The target is a SpoIIAA-like protein from Propionivibrio.

Target sequence: MSYEITWESRGVFKKLSGYVSADEYGQSVDVVQTDARFDELRYIIVDATGITGDDFTGEKLDEIACLKHVAHRSNTQCPVAYIVTSGRLARMIMQATLSIRKLMTIAIFPSVEDARHWFLALRHGTAHR

Starting minibinder: SDKEERFLDLAKEVYKEAKEQGFDPSVELEEEENGEAMLALYVLDEDGDILFELGEYAPSKEIDKLKAIAEALRKMIQ

Backbone model:
């Protein structure tokens, strides 16, 4: 299985591993966005450190980012953190993020621990300052 | 350490891509009230709002480590 979704009390942890197609990643995004719990989600963590191969392109990720943006209009307070160790993935995530401008709160980190600190800082109003 | 090396490698790639897209990233180091410090590479819009960020946290007592990384980043992007 290329993705695994764990629902936490206030957020979602999504682990990507092995070969991950853009279609499978897009499916994982849709699963979260169509769940009844989505409107009350306070964060999403996408751990991409286990990806060993993909067919991602800028165009495919831009399309998914646009669909995410539309869905997040019903929950504008749901930041997304990506955990990456690949420079290529970091660049592609940034490209997709910049294409939707500042309509979503998105960041990357080298570890899940950093992302959890970030979400706590956002909730207390200390991040982005 | 391995986390700091990964952060610097990611920062190089984020900086390069941001410049190719026509942005000027900003390196910021901030201490937070919870005993943590954050080093960030921010990609800002023309109004100064954050469009994208890469971050790393460490305990505030280890801020000298983050200062060294920030210096390395600032040299790399000058």

None of these binders has been made or tested, and every structure and binding effect is a prediction.

What does R6F+L10F do to the binder's first helix? Arg6 rests on the target's Thr85, and Leu10 on its Val84, Thr85 and Pro110.

Prediction: The design is much less likely to bind, by the model. Both phenylalanines only graze the target, and the binder's Glu13 loses its salt bridge to target Arg91. Two rigid rings may keep the helix from seating.

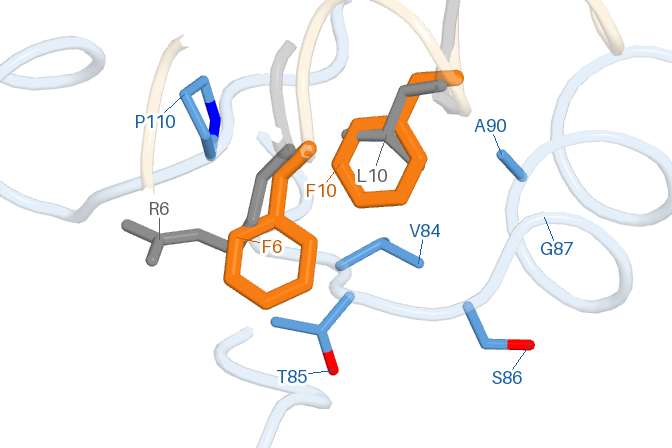
R6F+L10F near target Val84, Thr85, Gly87 and Pro110, with old side chains gray, new ones orange and target residues blue. Dashes in these pictures mark polar contacts in a single prediction; some don't hold up in repeat predictions, and the text doesn't count them.

How does F52Y+Y57W affect the binder's third strand? Phe52 lies against the target's Ile93, Met94, Thr97 and Ile108, and Tyr57 against its Asp114, His117 and Trp118.

Prediction: The score is about level, so the starting sequence remains the working design. Tyr52 hydrogen-bonds to target Thr97 and the Met94 backbone but leaves both isoleucines, perhaps an even trade. Trp57 hydrogen-bonds to target His117.

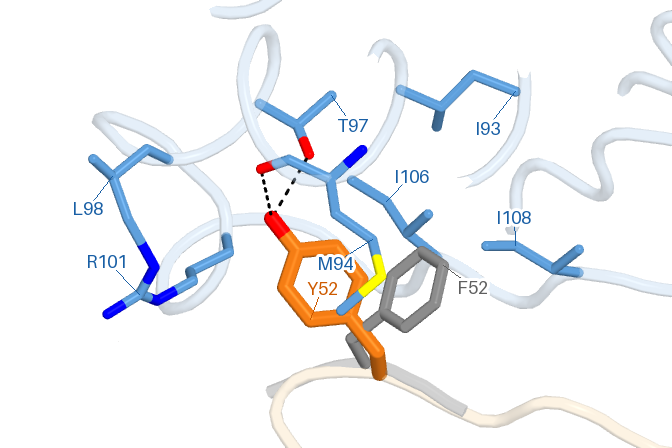
F52Y with target Ile93, Met94, Thr97 and Ile108.

What about E17D+L54I? Glu17, in the first helix, meets the target's Arg91, Met94 and Gln95, while Leu54, in the third strand, touches its Ile108.

Prediction: The design is about as likely to bind, and is not kept. Asp17 preserves the hydrogen bond to target Gln95 and Ile54 still reaches Ile108, so the essential chemistry seems intact.

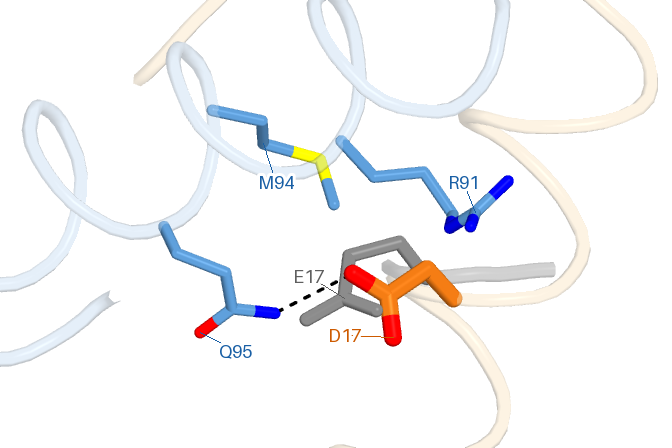
E17D with target Arg91, Met94 and Gln95.

What comes of V43I+I50L? Val43, in the second strand, only brushes the target's Met94 and Leu98, and Ile50, in a loop, brushes its His128.

Prediction: This design is inferior by the score. Ile43 now presses on target Met94 and Leu50 on Arg129, but the binder's Val14 and Ala18 lose Met94. The larger Ile43 may displace existing packing.

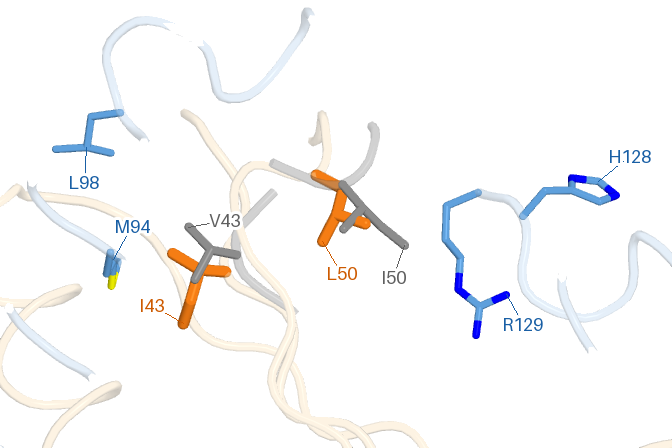
V43I+I50L with target Met94, Leu98, His128 and Arg129.

How does the third strand take L51K+L54Y? Leu51 sits against the target's Leu98, Arg101 and Lys102, and Leu54 against its Ile108.

Prediction: Binding becomes far less likely, and the model cannot place the binder reliably. A lysine beside two positive target residues could be repelled, and tyrosine may be too large at 54.

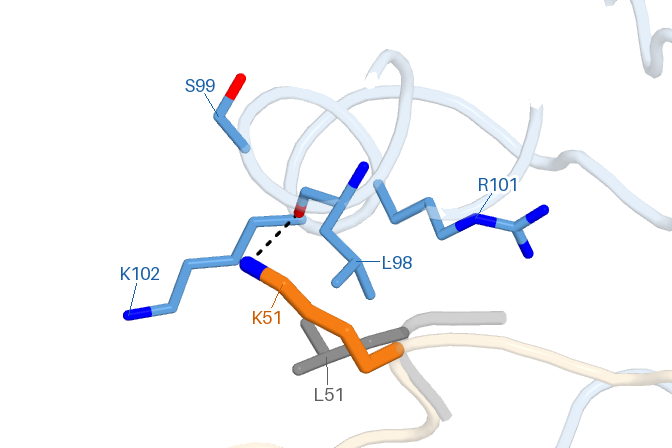
L51K with target Leu98, Arg101 and Lys102.

What happens with Q21E+E30R? Gln21, in the first helix, touches the target's Leu98, while Glu30, in the first strand, has no lasting contact.

Prediction: By the score, the design is greatly inferior. Arg30 reaches target His128, but Glu21 leaves Leu98, and the helix loses contacts with Val84, Met94 and Pro110. A charge may sit poorly against leucine, though either substitution could be responsible.

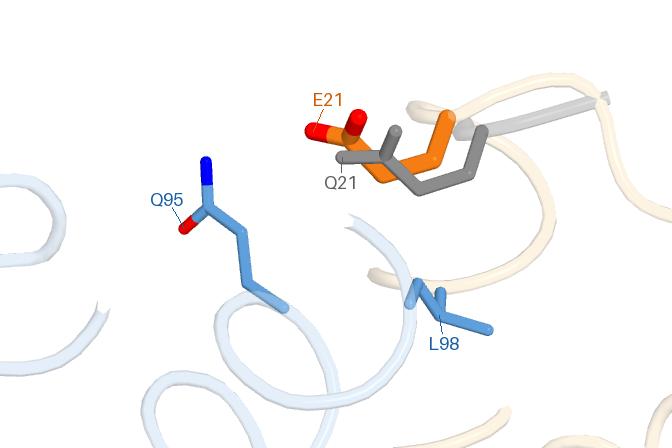
Q21E with target Gln95 and Leu98.

Where does F52N+L54G lead? Phe52 covers the target's hydrophobic patch around Met94, and both it and Leu54 touch target Ile108.

Prediction: The design is much less likely to bind, and its modelled position is uncertain. Removing two large nonpolar side chains probably leaves the patch uncovered, and glycine may loosen the strand.

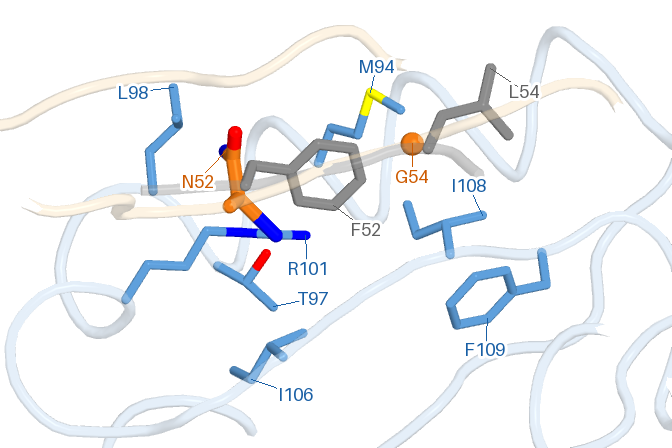
F52N+L54G with target Met94, Thr97 and Ile108.

What is the effect of L10M+E36L? Leu10 contacts the target's Val84, Thr85 and Pro110, and Glu36, in the second strand, contacts its His117.

Prediction: The model rates this design more likely to bind, and it becomes the working design. Met10 keeps those partners and adds target Ser86 and Ala90, while Leu36 stays on His117. Flexible methionine may follow the surface more closely, but the two substitutions share the credit.

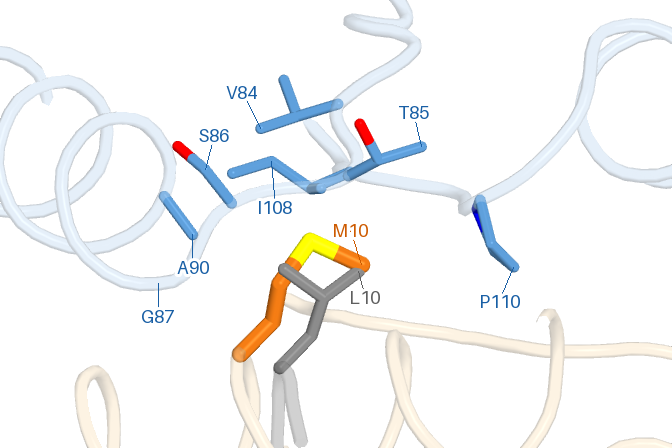
L10M with target Val84, Thr85, Ser86, Ala90 and Pro110.

How does E17D+D47R fare? Glu17 hydrogen-bonds to the target's Gln95, and Asp47, in a loop, only skims its Lys102.

Prediction: The score hardly moves, and the working design stands. Asp17 retains all of glutamate's partners, and Arg47 makes no persistent contact, which may be why the charge reversal is tolerated.

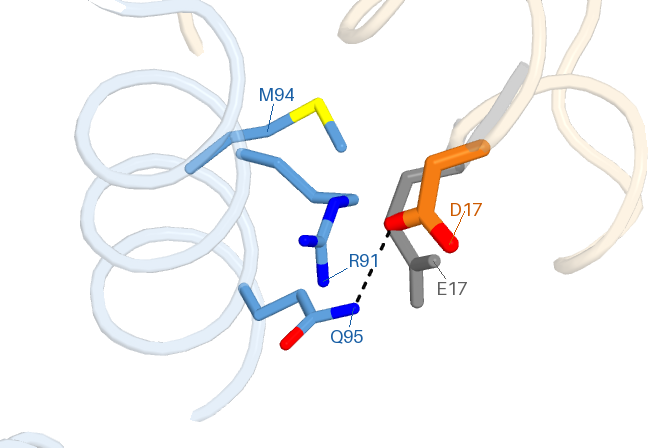
E17D with target Arg91, Met94 and Gln95.

What does M10L+V14L do to the first helix? Met10 spans the target's surface from Val84 to Pro110, and Val14 touches its Ala90 and Met94.

Prediction: The design is less likely to bind, by the model. Leu14 adds target Arg91, but Leu10 makes only glancing contacts. That fits a preference for methionine at 10, although the larger Leu14 could also be lifting the helix.

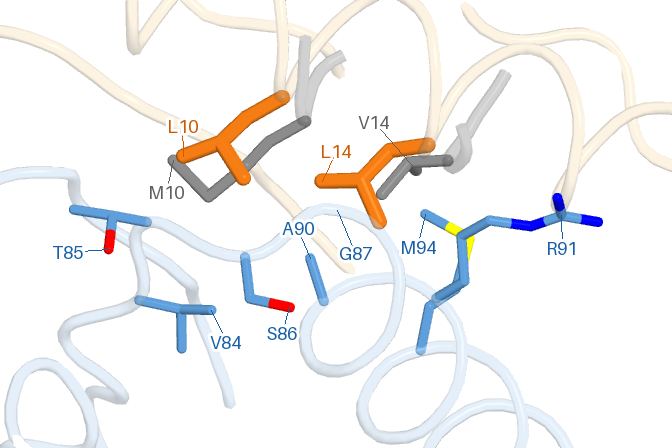
M10L+V14L with target Val84, Thr85, Ala90, Arg91 and Met94.

What follows from K3E+G55V? Lys3, in the first helix, touches the target's Pro110 and forms a salt bridge with its Asp114. Gly55, in the third strand, pairs backbone to backbone with target Ile108.

Prediction: The result is far inferior by the score. Glu3 loses contact, plausibly repelled by target Asp114. Val55 keeps the backbone bond but puts a side chain against target Phe109, where space may be tight.

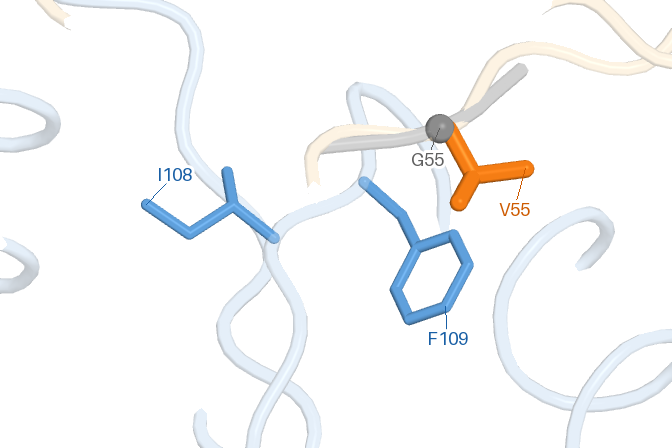
G55V with target Ile108 and Phe109.

How about Q21Y+F52M? Gln21 touches the target's Leu98, and Phe52 its Ile93, Met94, Thr97, Ile106 and Ile108.

Prediction: Binding is about equally likely, so nothing is carried forward. Tyr21 stays on target Leu98, and Met52 holds Met94, Ile106 and Ile108. A large nonpolar side chain apparently serves at 52 without a ring.

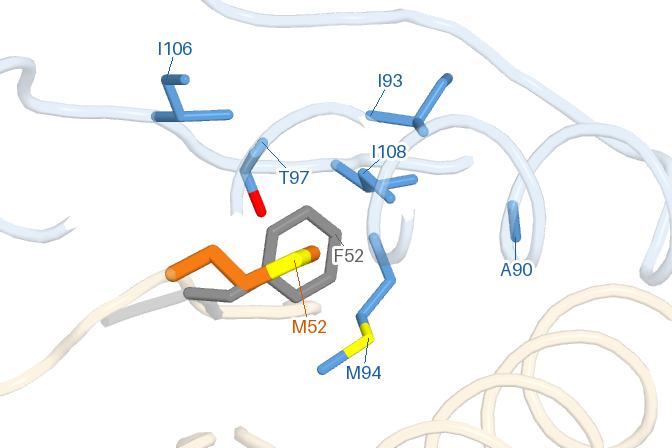
F52M with target Met94, Ile106 and Ile108.

What does A18F+F52Y bring? Ala18, in the first helix, lies just within reach of the target's Met94, which Phe52 also contacts.

Prediction: By the model, the design is much less likely to bind. Phe18 packs against target Met94, while Tyr52 leaves the isoleucines for Leu98 and Arg101. Since Tyr52 is tolerated alongside Trp57, crowding by Phe18 is a reasonable suspect.

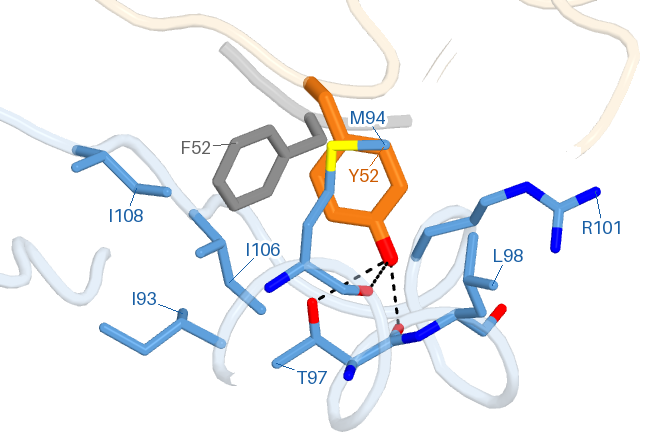
F52Y with target Met94, Thr97, Leu98 and Arg101.

What happens under R6Q+L51V? Arg6 leans on the target's Thr85, and Leu51 on its Leu98, Arg101 and Lys102.

Prediction: The design ties by the score and is set aside. Gln6 still touches target Thr85, whereas Val51 keeps only Arg101. Neither the charge at 6 nor leucine's full reach at 51 appears essential.

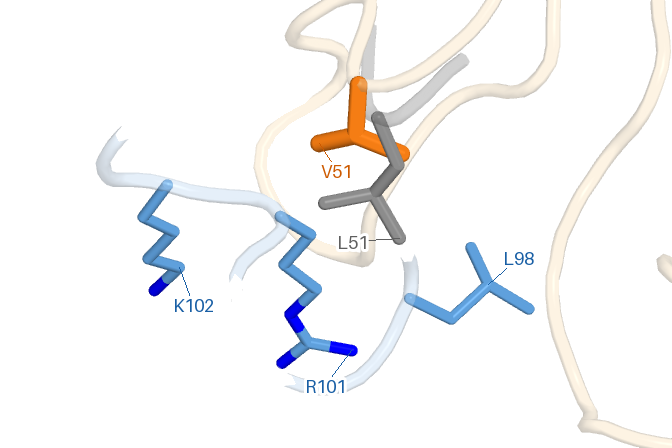
L51V with target Leu98, Arg101 and Lys102.

How does the third strand respond to E53R+E56M? Glu53 touches the target's Ala107 and Trp118 and pairs with its Ile108 backbone. Glu56 lightly brushes target Phe109, Pro110 and Asp114.

Prediction: This design is superior by the score and takes over as the working design. Arg53 keeps those contacts and adds hydrogen bonds to the backbones of target Ile106 and Arg129. Met56 settles on target Pro110 and removes a negative charge near Asp114. Either change, or both, may help.

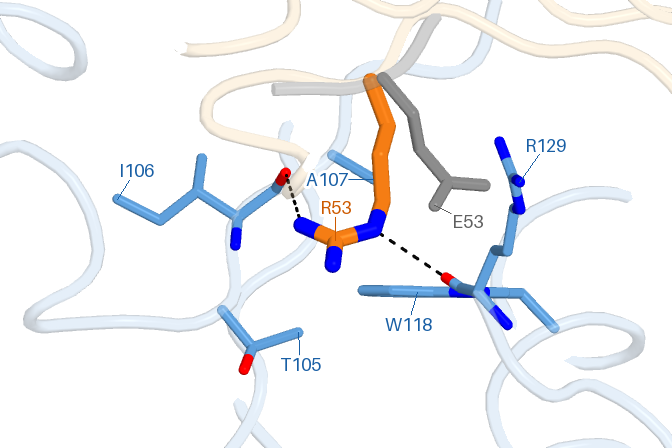
E53R with target Ile106, Ala107, Trp118 and Arg129.

What about F52Y+L54Y? Phe52 and Leu54 both contact the target's Ile108, with Phe52 also covering its Ile93, Met94 and Thr97.

Prediction: The model finds binding much less likely. Tyr54 still touches target Ile108, but Tyr52 does not, and the first helix loses its Lys3 and Met10 contacts with target Pro110. Both designs with Tyr54 fare badly, suggesting too much bulk there.

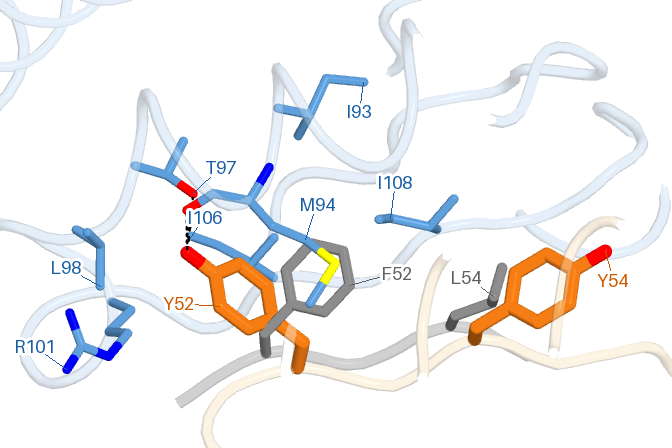
F52Y+L54Y with target Met94, Thr97, Arg101 and Ile108.

What does N34D+K67R do? Neither Asn34, in a loop, nor Lys67, in the second helix, has sustained contact with the target.

Prediction: The score is essentially unchanged, as is the working design. Both new side chains also stay clear of the target, which probably explains it.

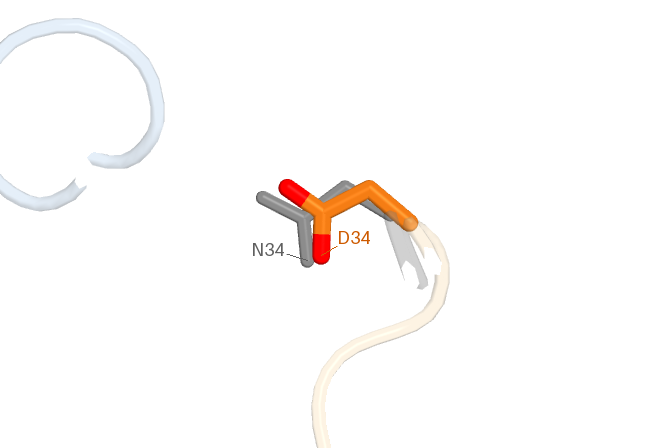
N34D, with no target residue close enough to show.

How does E32D+Y57H compare? Glu32, in the first strand, grazes the target's Ala121, Thr126 and Ala127. Tyr57 lies against its Phe109, Asp114, His117 and Trp118.

Prediction: The design is about as likely to bind and is not adopted. Asp32 slips out of contact, while His57 keeps all four partners and adds a hydrogen bond to target Asp114. A smaller ring seems sufficient.

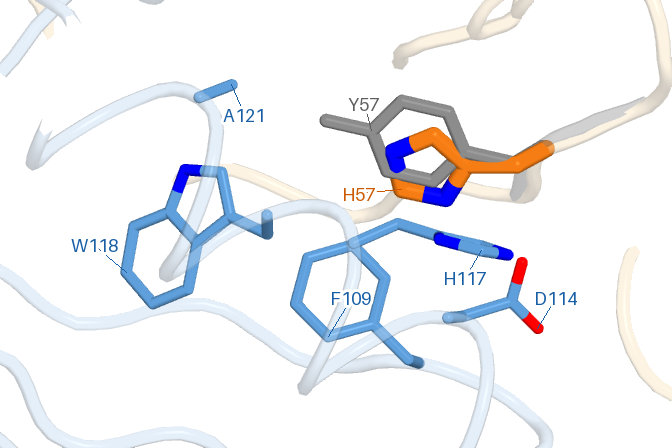
Y57H with target Phe109, Asp114, His117 and Trp118.

What comes of F52H+Y57W? Phe52 covers the target's Ile93, Met94, Thr97 and Ile108, and Tyr57 sits by its His117 and Trp118.

Prediction: It is inferior by the score. Trp57 keeps tyrosine's partners, while His52 hydrogen-bonds to target Thr97 but loses Ile93. As Trp57 is tolerated alongside Tyr52, the smaller, more polar histidine is the likelier cause.

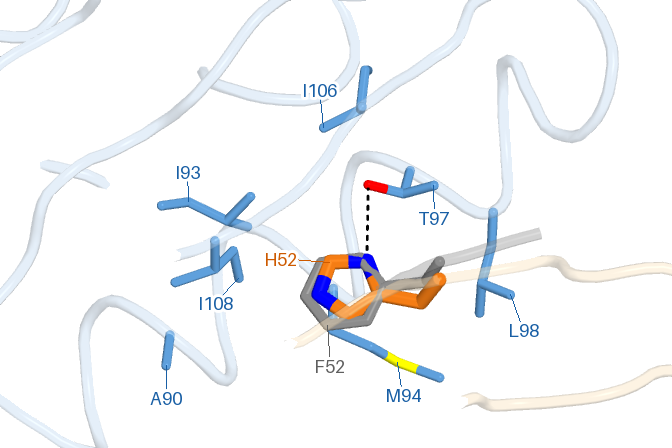
F52H with target Ile93, Met94, Thr97 and Ile108.

The best design carries L10M+E36L+E53R+E56M. By the model, it is far more likely to bind than the starting sequence, and its interface is confidently predicted.

Final sequence: SDKEERFLDMAKEVYKEAKEQGFDPSVELEEEENGLAMLALYVLDEDGDILFRLGMYAPSKEIDKLKAIAEALRKMIQ

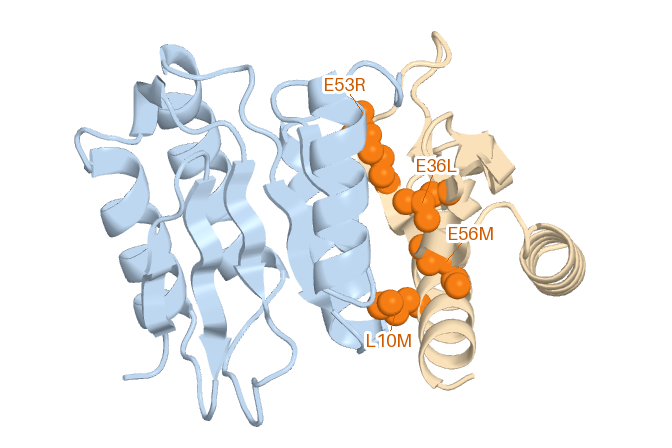
The final complex, with the target pale blue, the binder pale orange and the substituted side chains as orange spheres.

The predictions favor a binder that pairs a strand with the target's Ile108 backbone, through binder positions 53 and 55, and lays a helix across target Val84 to Met94. On the strand, they favor phenylalanine or methionine at 52 for the patch around target Met94, leucine or isoleucine at 54, glycine at 55, and a ring at 57 beside target His117 and Trp118. Arg53 with Met56 is preferred to two glutamates.

On the helix, they favor Lys3 opposite target Asp114, compact residues at 14 and 18, and an acidic residue at 17 near target Arg91 and Gln95. Met10 is favored together with Leu36 on the second strand. Near target Arg101 and Lys102, the best design keeps a nonpolar residue at 51 and acidic loop residues at 45, 46 and 49.

The predictions discourage bulky rings at 6, 10, 18 and 54, small polar residues at 52, and like charges facing each other at 3 and 51. Because every substitution is tried in a pair, each of these preferences remains an inference.